Researcher: The target is arginine–tRNA ligase from Cupriavidus, possibly a single domain of it: MASYCSRFARDFLDANLYFCSAKFTVARGGKVKAIDEAFREAESWYATAIANFAERHQIEFPLAYMEIHVKVTHQFAGRLLRLVRLYDRLFASTMFCNAAGSVSGSEREDTLRRAAKLISQIHLLCIPGNDKFAPDGSRLSTQASSAYKD

The starting minibinder is: SLEEFREKVIKEVKKRLPKKDAEEAIKKIKESKEKNENPIVVLFEFFDETGNIPSVSVLKDLFELAKNQ

A model of the two together, with the target as the first chain:
């Protein structure tokens, strides 16, 4: 069992966890590499961001999502859950920094928006027909891809 | 157990927030019962929506309360 403290975390898990998990199971070839690369980018960014705000104000986080009984059928689903937990660490850490005066409301909002975008990008990669991928995970067509990249 | 936690959060809010903010927050927390929402999630969203983030001391106590649930 786990708890969460942000509405983003609840809404993302409720809407997207099952869908992404199913798509992770059937993903093949270049799509798997694109998803893995998006995870690596997100994980690297979160590690840096969390360390940055932890230096300003250390806190302990709430520990559980409300009784989510989900079977993890793929390693990417486990990674996605971990990213959402890291989002909640940033949510809490930046709130403390804001209360202490070391982070503005605007900087906090921008940080959380970027954090959410990195998680949402993984969800976007799960949507069928969004992009075509080379075996190395790179996008293939700029004509079709650039129309939907954003 | 969630209802016991909701009551604890309401009590802490009454004790620690300015009276007007506390009344608004408690209204939101009570409304969340029908959706079976976690009261701490509702409270933190209230802080973001209003811009009325409380002091570090109050935040510490609210997170300790949530941890001990």
């Amino acid at each position: 069992m786990a708890s969460y403290c942000s509405r983003f975390a609840r809404d993302f898990l409720d809407a997207n966890l099952y869908f992404c998990s199913a798509k992770f199971t059937v993903a093949r070839g270049g799509k798997v590499k694109a998803i893995d690369e998006a995870f690596r980018e997100a994980e690297s960014w979160y590690a840096t961001a969390i360390a940055n705000f932890a230096e300003r104000h250390q806190i302990e986080f709430p520990l559980a999502y409300m009784e989510i009984h989900v079977k993890v059928t793929h390693q990417f689903a486990g990674r996605l859950l971990r990213l959402v937990r890291l989002y909640d660490r940033l949510f809490a850490s930046t709130m403390f920094c804001n209360a202490a005066g070391s982070v503005s409301g605007s900087e906090r909002e921008d940080t959380l928006r970027r954090a959410a975008k990195l998680i949402s990008q993984i969800h976007l990669l799960c949507i069928p027909g969004n992009d075509k991928f080379a075996p190395d995970g790179s996008r293939l067509s700029t004509q079709a891809s650039s129309a939907y990249k954003d | 157990s969630l209802e016991e936690f909701r009551e604890k959060v309401i009590k802490e809010v009454k004790k620690r927030l300015p009276k007007k903010d506390a009344e608004e927050a408690i209204k939101k927390i009570k409304e969340s019962k029908e959706k079976n929402e976690n009261p701490i999630v509702v409270l933190f969203e209230f802080f973001d929506e209003t811009g009325n983030i409380p002091s570090v001391s109050v935040l510490k106590d609210l997170f300790e309360l949530a941890k001990n649930q």

Modeller: All structures and binding verdicts here come from computation, not experiment.

Researcher: How does the binder fare with E45Y, L59Q and F63K?

Modeller: It scores far below the starting design, our reference, and docks differently. Y45 touches the target's Y4, S6, R7 and M66 but loses the salt bridge to R7. In binder helix 4, Q59 and K63 leave the target's M95 and F96 for its A99 region, suggesting that polar side chains suit that oily patch poorly.

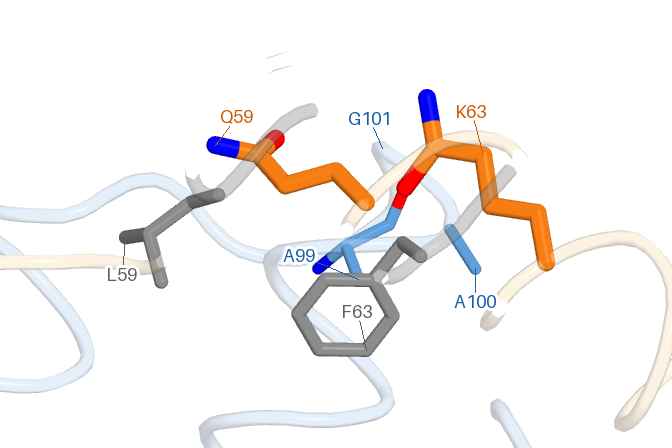
F63K and L59Q, binders overlaid, near target A99, A100 and G101, with old side chains gray, new ones orange and target residues blue. These views use one predicted model apiece and draw its polar contacts as dashes; the text follows the consensus of the predictions, so the two can differ.

Researcher: What about I53K with F63I?

Modeller: The pair is strongly disfavored by the calculation, with no reliable placement. The binder's loop residue I53 lies against target M95, N98 and A99, and its F63 against target P62, A92 and F96. Adding charge or removing the ring could each spoil nonpolar packing.

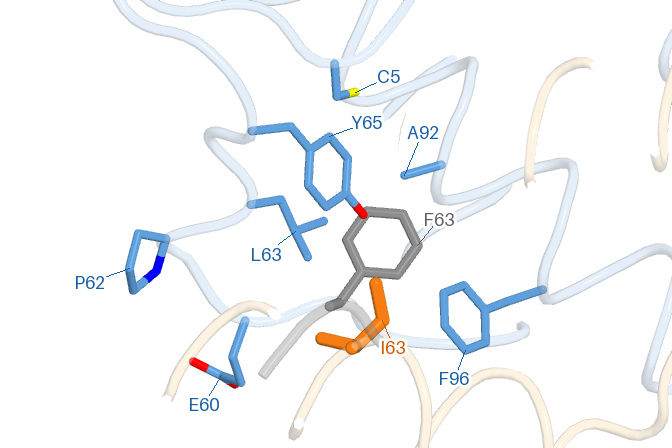
F63I with target P62, A92 and F96.

Researcher: And V56N with A66Y?

Modeller: That mutant is far inferior by the score, and its position is uncertain. Binder V56 nestles against target F96, A99 and A100, where a polar amide probably fits badly. Binder A66 has no consistent contact to lose, though tyrosine's bulk may matter.

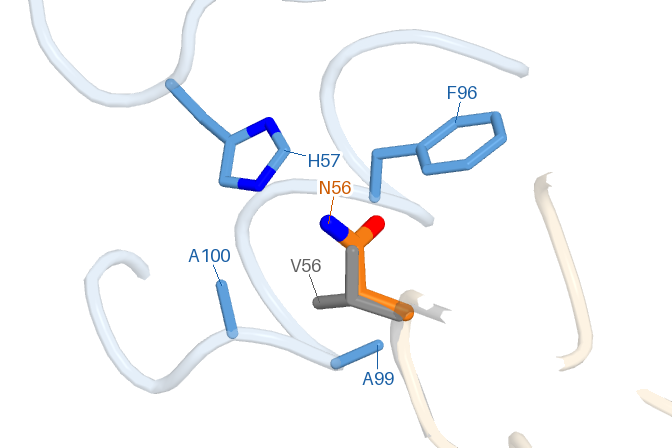
V56N with target F96, A99 and A100.

Researcher: What do E37Q and P54K do?

Modeller: They are predicted to be highly deleterious, leaving no trustworthy pose. The binder's loop residue E37 forms salt bridges with target R7 and R10, which neutral glutamine cannot keep. Binder P54 only grazes target A99, but may shape its own loop.

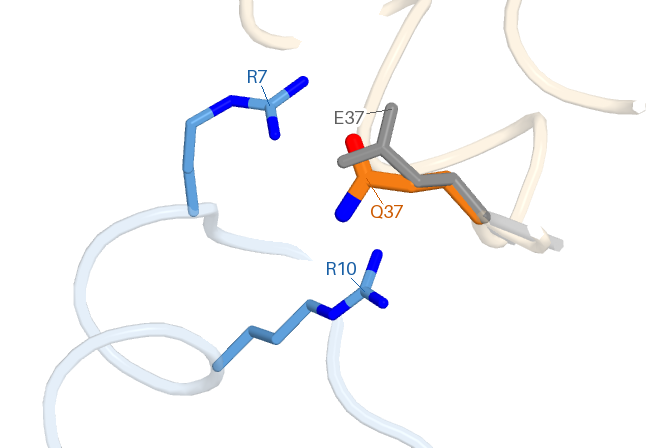
E37Q, overlaid on the reference pose, with target R7 and R10.

Researcher: And E37D with P54A?

Modeller: This scores far below the reference, again without a dependable pose. Aspartate keeps the charge but may be too short for the target's arginines. Alternatively, losing the rigid proline could account for both this mutant and the previous one.

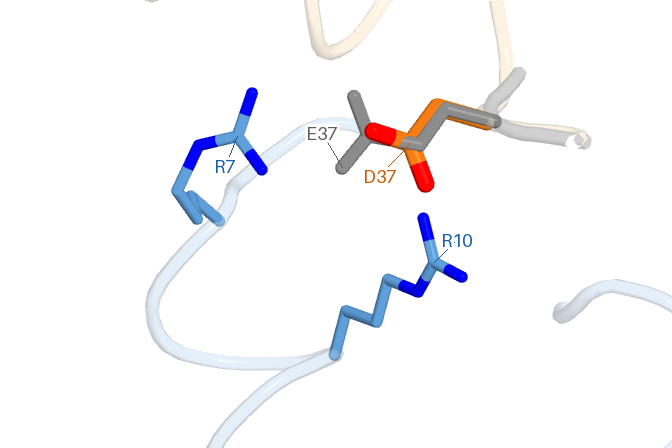
E37D, overlaid on the reference pose, with target R7 and R10.

Researcher: How about F44E and E45S, in binder helix 3?

Modeller: The calculation disfavors them heavily and cannot settle the binder's position. Glutamate puts charge where F44 meets the target's nonpolar C5, F91 and M95, while serine removes the salt bridge to target R7. Either could be costly.

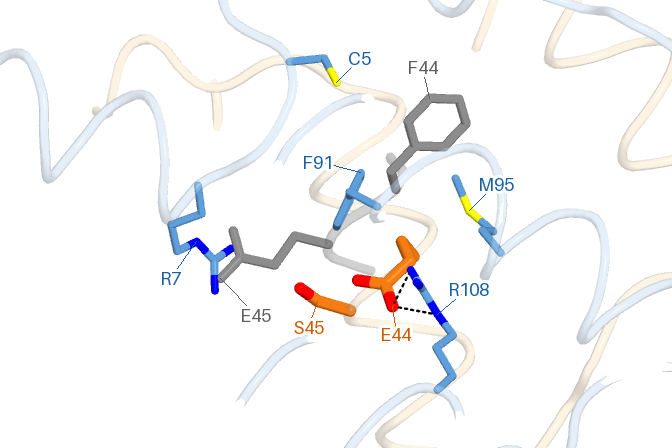
F44E and E45S with target C5, R7, F91 and M95.

Researcher: What follows from V42I, F44R and I53F?

Modeller: The mutant is markedly inferior by the score, with no credible docking. Binder V42 merely brushes target R7, so the likelier causes are charge at 44, facing target F91, or a bulky ring at 53, beside target M95.

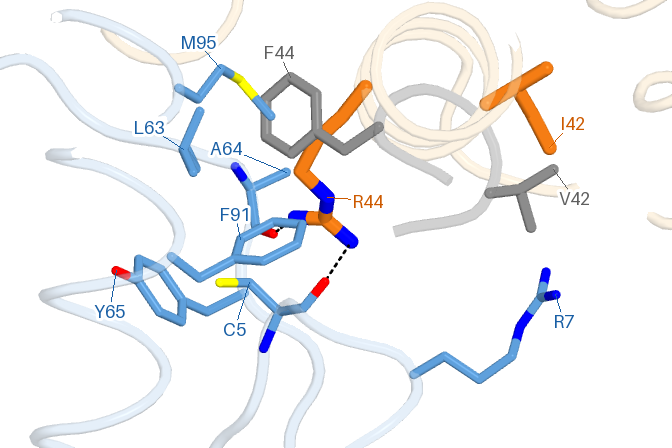
F44R and V42I with target C5, R7, F91 and M95.

Researcher: What about E37W with V56A?

Modeller: It scores below the reference. W37 rests against target R10 but forms no salt bridges, and the smaller A56 hardly reaches target F96 and A99. A new contact between binder F47 and target M95 apparently cannot compensate.

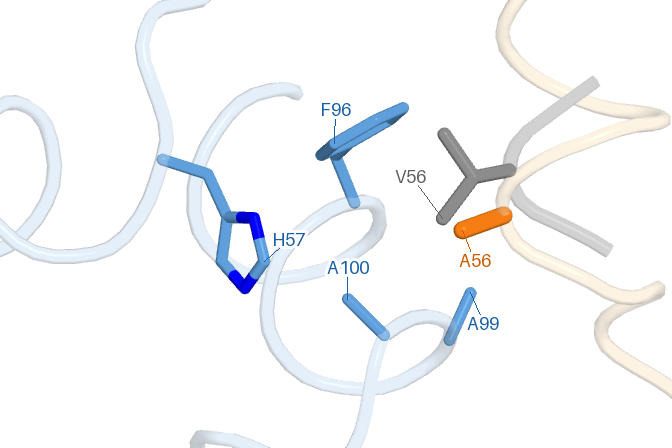
V56A with target F96, A99 and A100.

Researcher: And I40V with I53D?

Modeller: These replacements are predicted to be severely deleterious, and the pose is unresolved. Binder I40 has no stable target contact, so I suspect the aspartate, which brings charge to a largely nonpolar site by target M95 and A99.

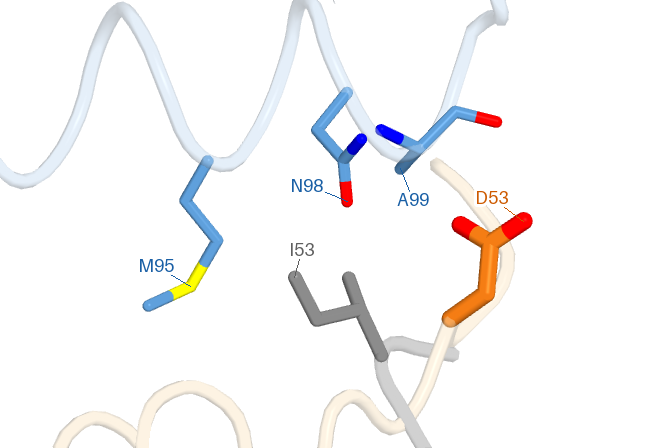
I53D with target M95, N98 and A99.

Researcher: How do E37M, S55L and L59K fare?

Modeller: They are disfavored by the calculation, and the binder shifts. M37 touches target S6, R7 and R10 without salt bridges, while L55 makes no lasting contact. K59 trades target M95 and F96 for A99 and a hydrogen bond to N98. New backbone hydrogen bonds appear elsewhere, but binder F44 loses target F91.

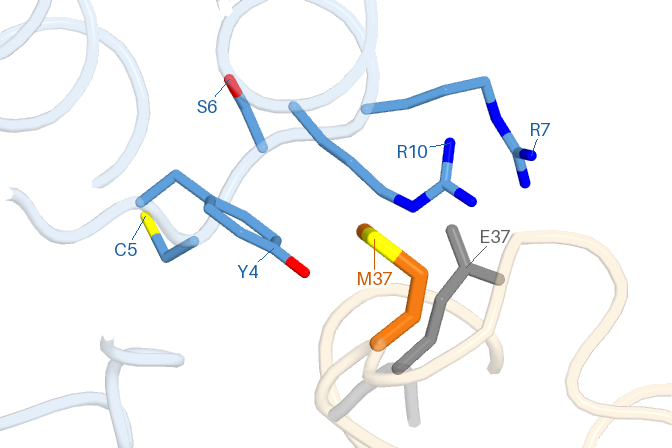
E37M, binders overlaid, with target S6, R7 and R10.

Researcher: What of L2F, F44Y and E45L?

Modeller: That mutant is inferior by the score. Y44 keeps target M95 but loses C5 and F91, perhaps because of its hydroxyl. L45 touches target S6 and R7, yet both binder positions 45 and 37 lose their salt bridges to R7. F2, in binder helix 1, has no steady partner.

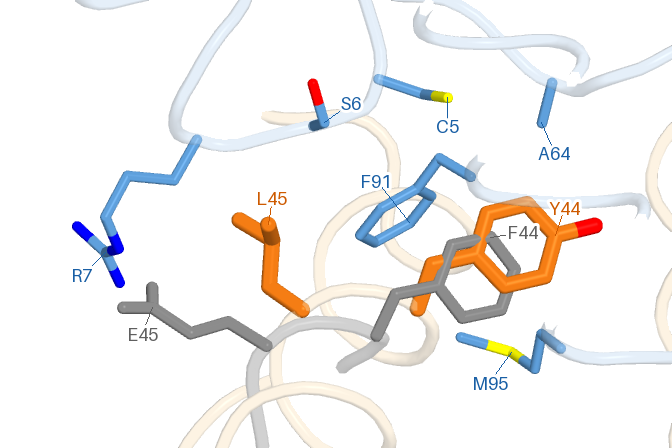
F44Y and E45L with target S6, R7, F91 and M95.

Researcher: And F44M, E45D and K67A?

Modeller: They are predicted to be beneficial, and this mutant becomes the reference. Flexible, nonpolar M44 still meets target F91 and M95, and D45 preserves the salt bridge to target R7. Binder A67 now touches target P62, and binder F47 reaches target M95. The fit may be closer, but no single replacement can take the credit.

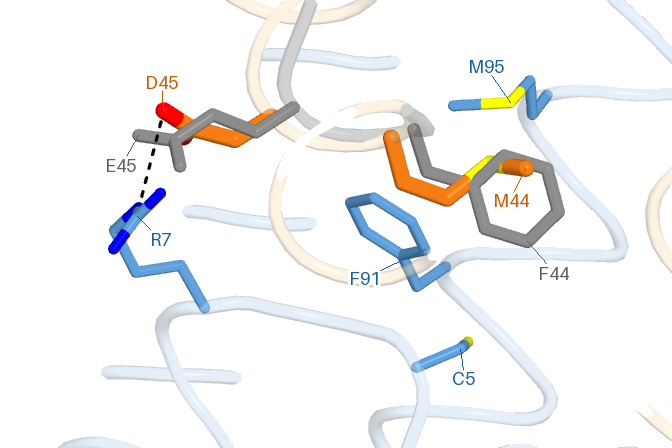
F44M and E45D with target C5, R7, F91 and M95.

Researcher: On that background, what do V41K and I53L do?

Modeller: The mutant scores far below the reference and lacks a reliable pose. Binder V41, in helix 3, sits against target Y4, C5 and R7, so lysine may be repelled by the arginine. Leucine's different branching at 53 could also contribute.

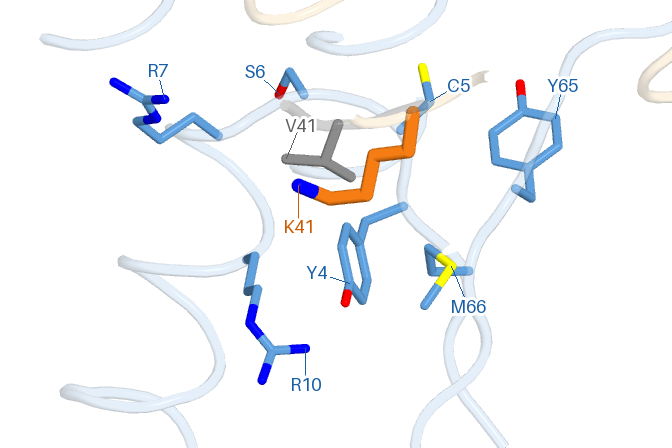
V41K with target Y4, C5, R7 and R10.

Researcher: How about E37Y, F47Y and A66N?

Modeller: The calculation disfavors them. Y37 abandons the target's R7 and R10 for its M66, and binder V41 loses target Y4 and R7. Y47 and N66 retain their contacts with target M95 and A64 respectively, which points toward the lost acid.

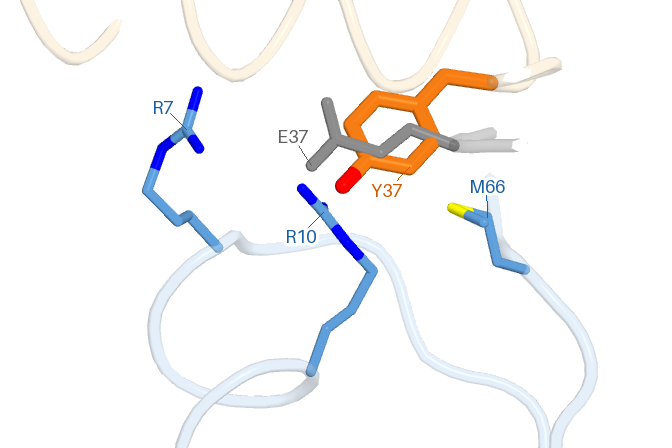
E37Y with target R7, R10 and M66.

Researcher: And V41L with L62F?

Modeller: This mutant is superior by the score and takes over as the reference. L41 gives up target C5 but keeps Y4 and R7 and extends to S6, R10 and M66. Binder position 62 has no steady contact either way, so leucine's longer uncharged reach is the likelier explanation, though it is not tested alone.

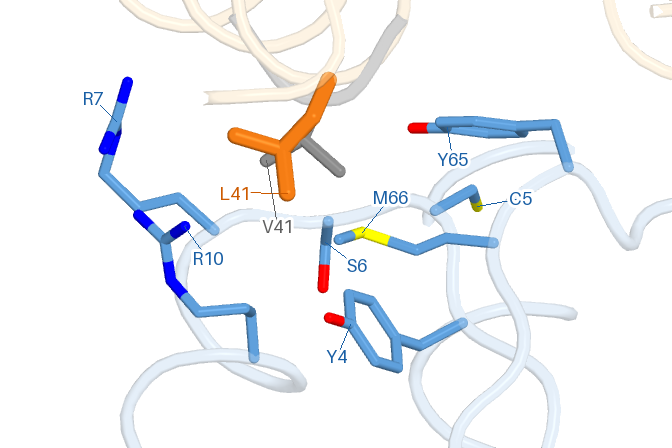
V41L with target Y4, S6, R7, R10 and M66.

Researcher: What about D21I, N38D and D61E?

Modeller: They are predicted to be neutral, so the reference stays. The binder's loop residue 38 touches target M66 as either amide or similarly sized acid, and binder positions 21 and 61 remain without regular partners.

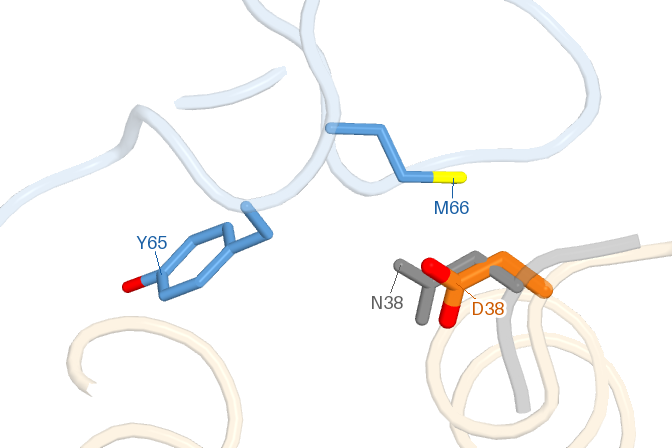
N38D with target Y65 and M66.

Researcher: And E23K, I40F and I53P?

Modeller: The mutant scores about level with the reference and is not carried forward. Compact, nonpolar P53 keeps target N98 and A99 but loses M95. F40 moves from target Y65 to C5, and K23 makes no consistent contact. Binder helix 4 gains contacts around target I59, E60 and P62, perhaps offsetting losses such as binder D48's contact with target F91.

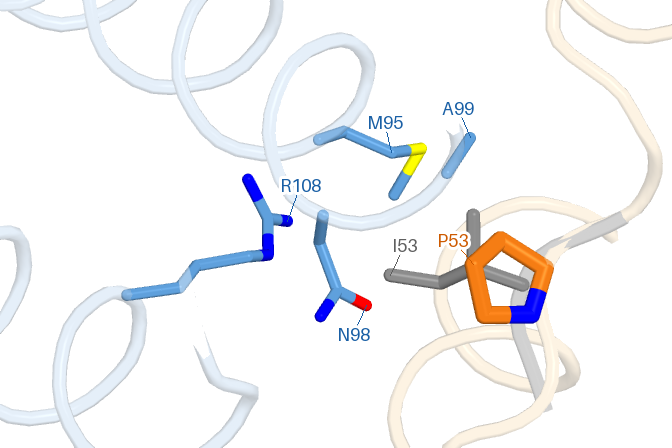
I53P with target M95, N98 and A99.

Researcher: Which design is best overall?

Modeller: The one carrying V41L, F44M, E45D, L62F and K67A, which scores far above the start and has a confidently predicted interface: SLEEFREKVIKEVKKRLPKKDAEEAIKKIKESKEKNENPILVLMDFFDETGNIPSVSVLKDFFELAANQ

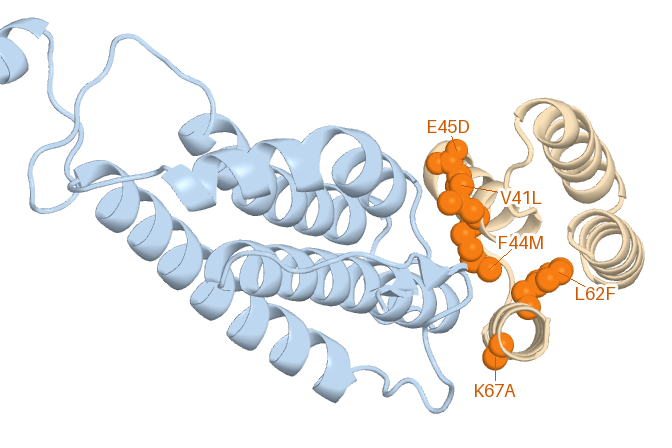
The whole final complex, target pale blue and binder pale orange, with side chains that differ from the start as orange spheres.

Researcher: What does this target want from a binder?

Modeller: The predictions favor acids facing its arginines and nonpolar side chains covering its helical patch, although every mutant combines replacements, so individual preferences are inferred. On the binder, E37 pairs with target R7 and R10, D45 with R7, and D48, never varied, with R108. Leucine suits binder position 41, between target Y4, R7 and M66.

Across target F91, M95, F96 and A99, the favored binder residues are M44, F47, I53, V56, L59 and F63, with proline apparently tolerated at 53. The predictions argue against replacing E37, dropping the acid at 45, shrinking V56, or placing charged or polar groups at binder positions 41, 44, 53, 56, 59 and 63.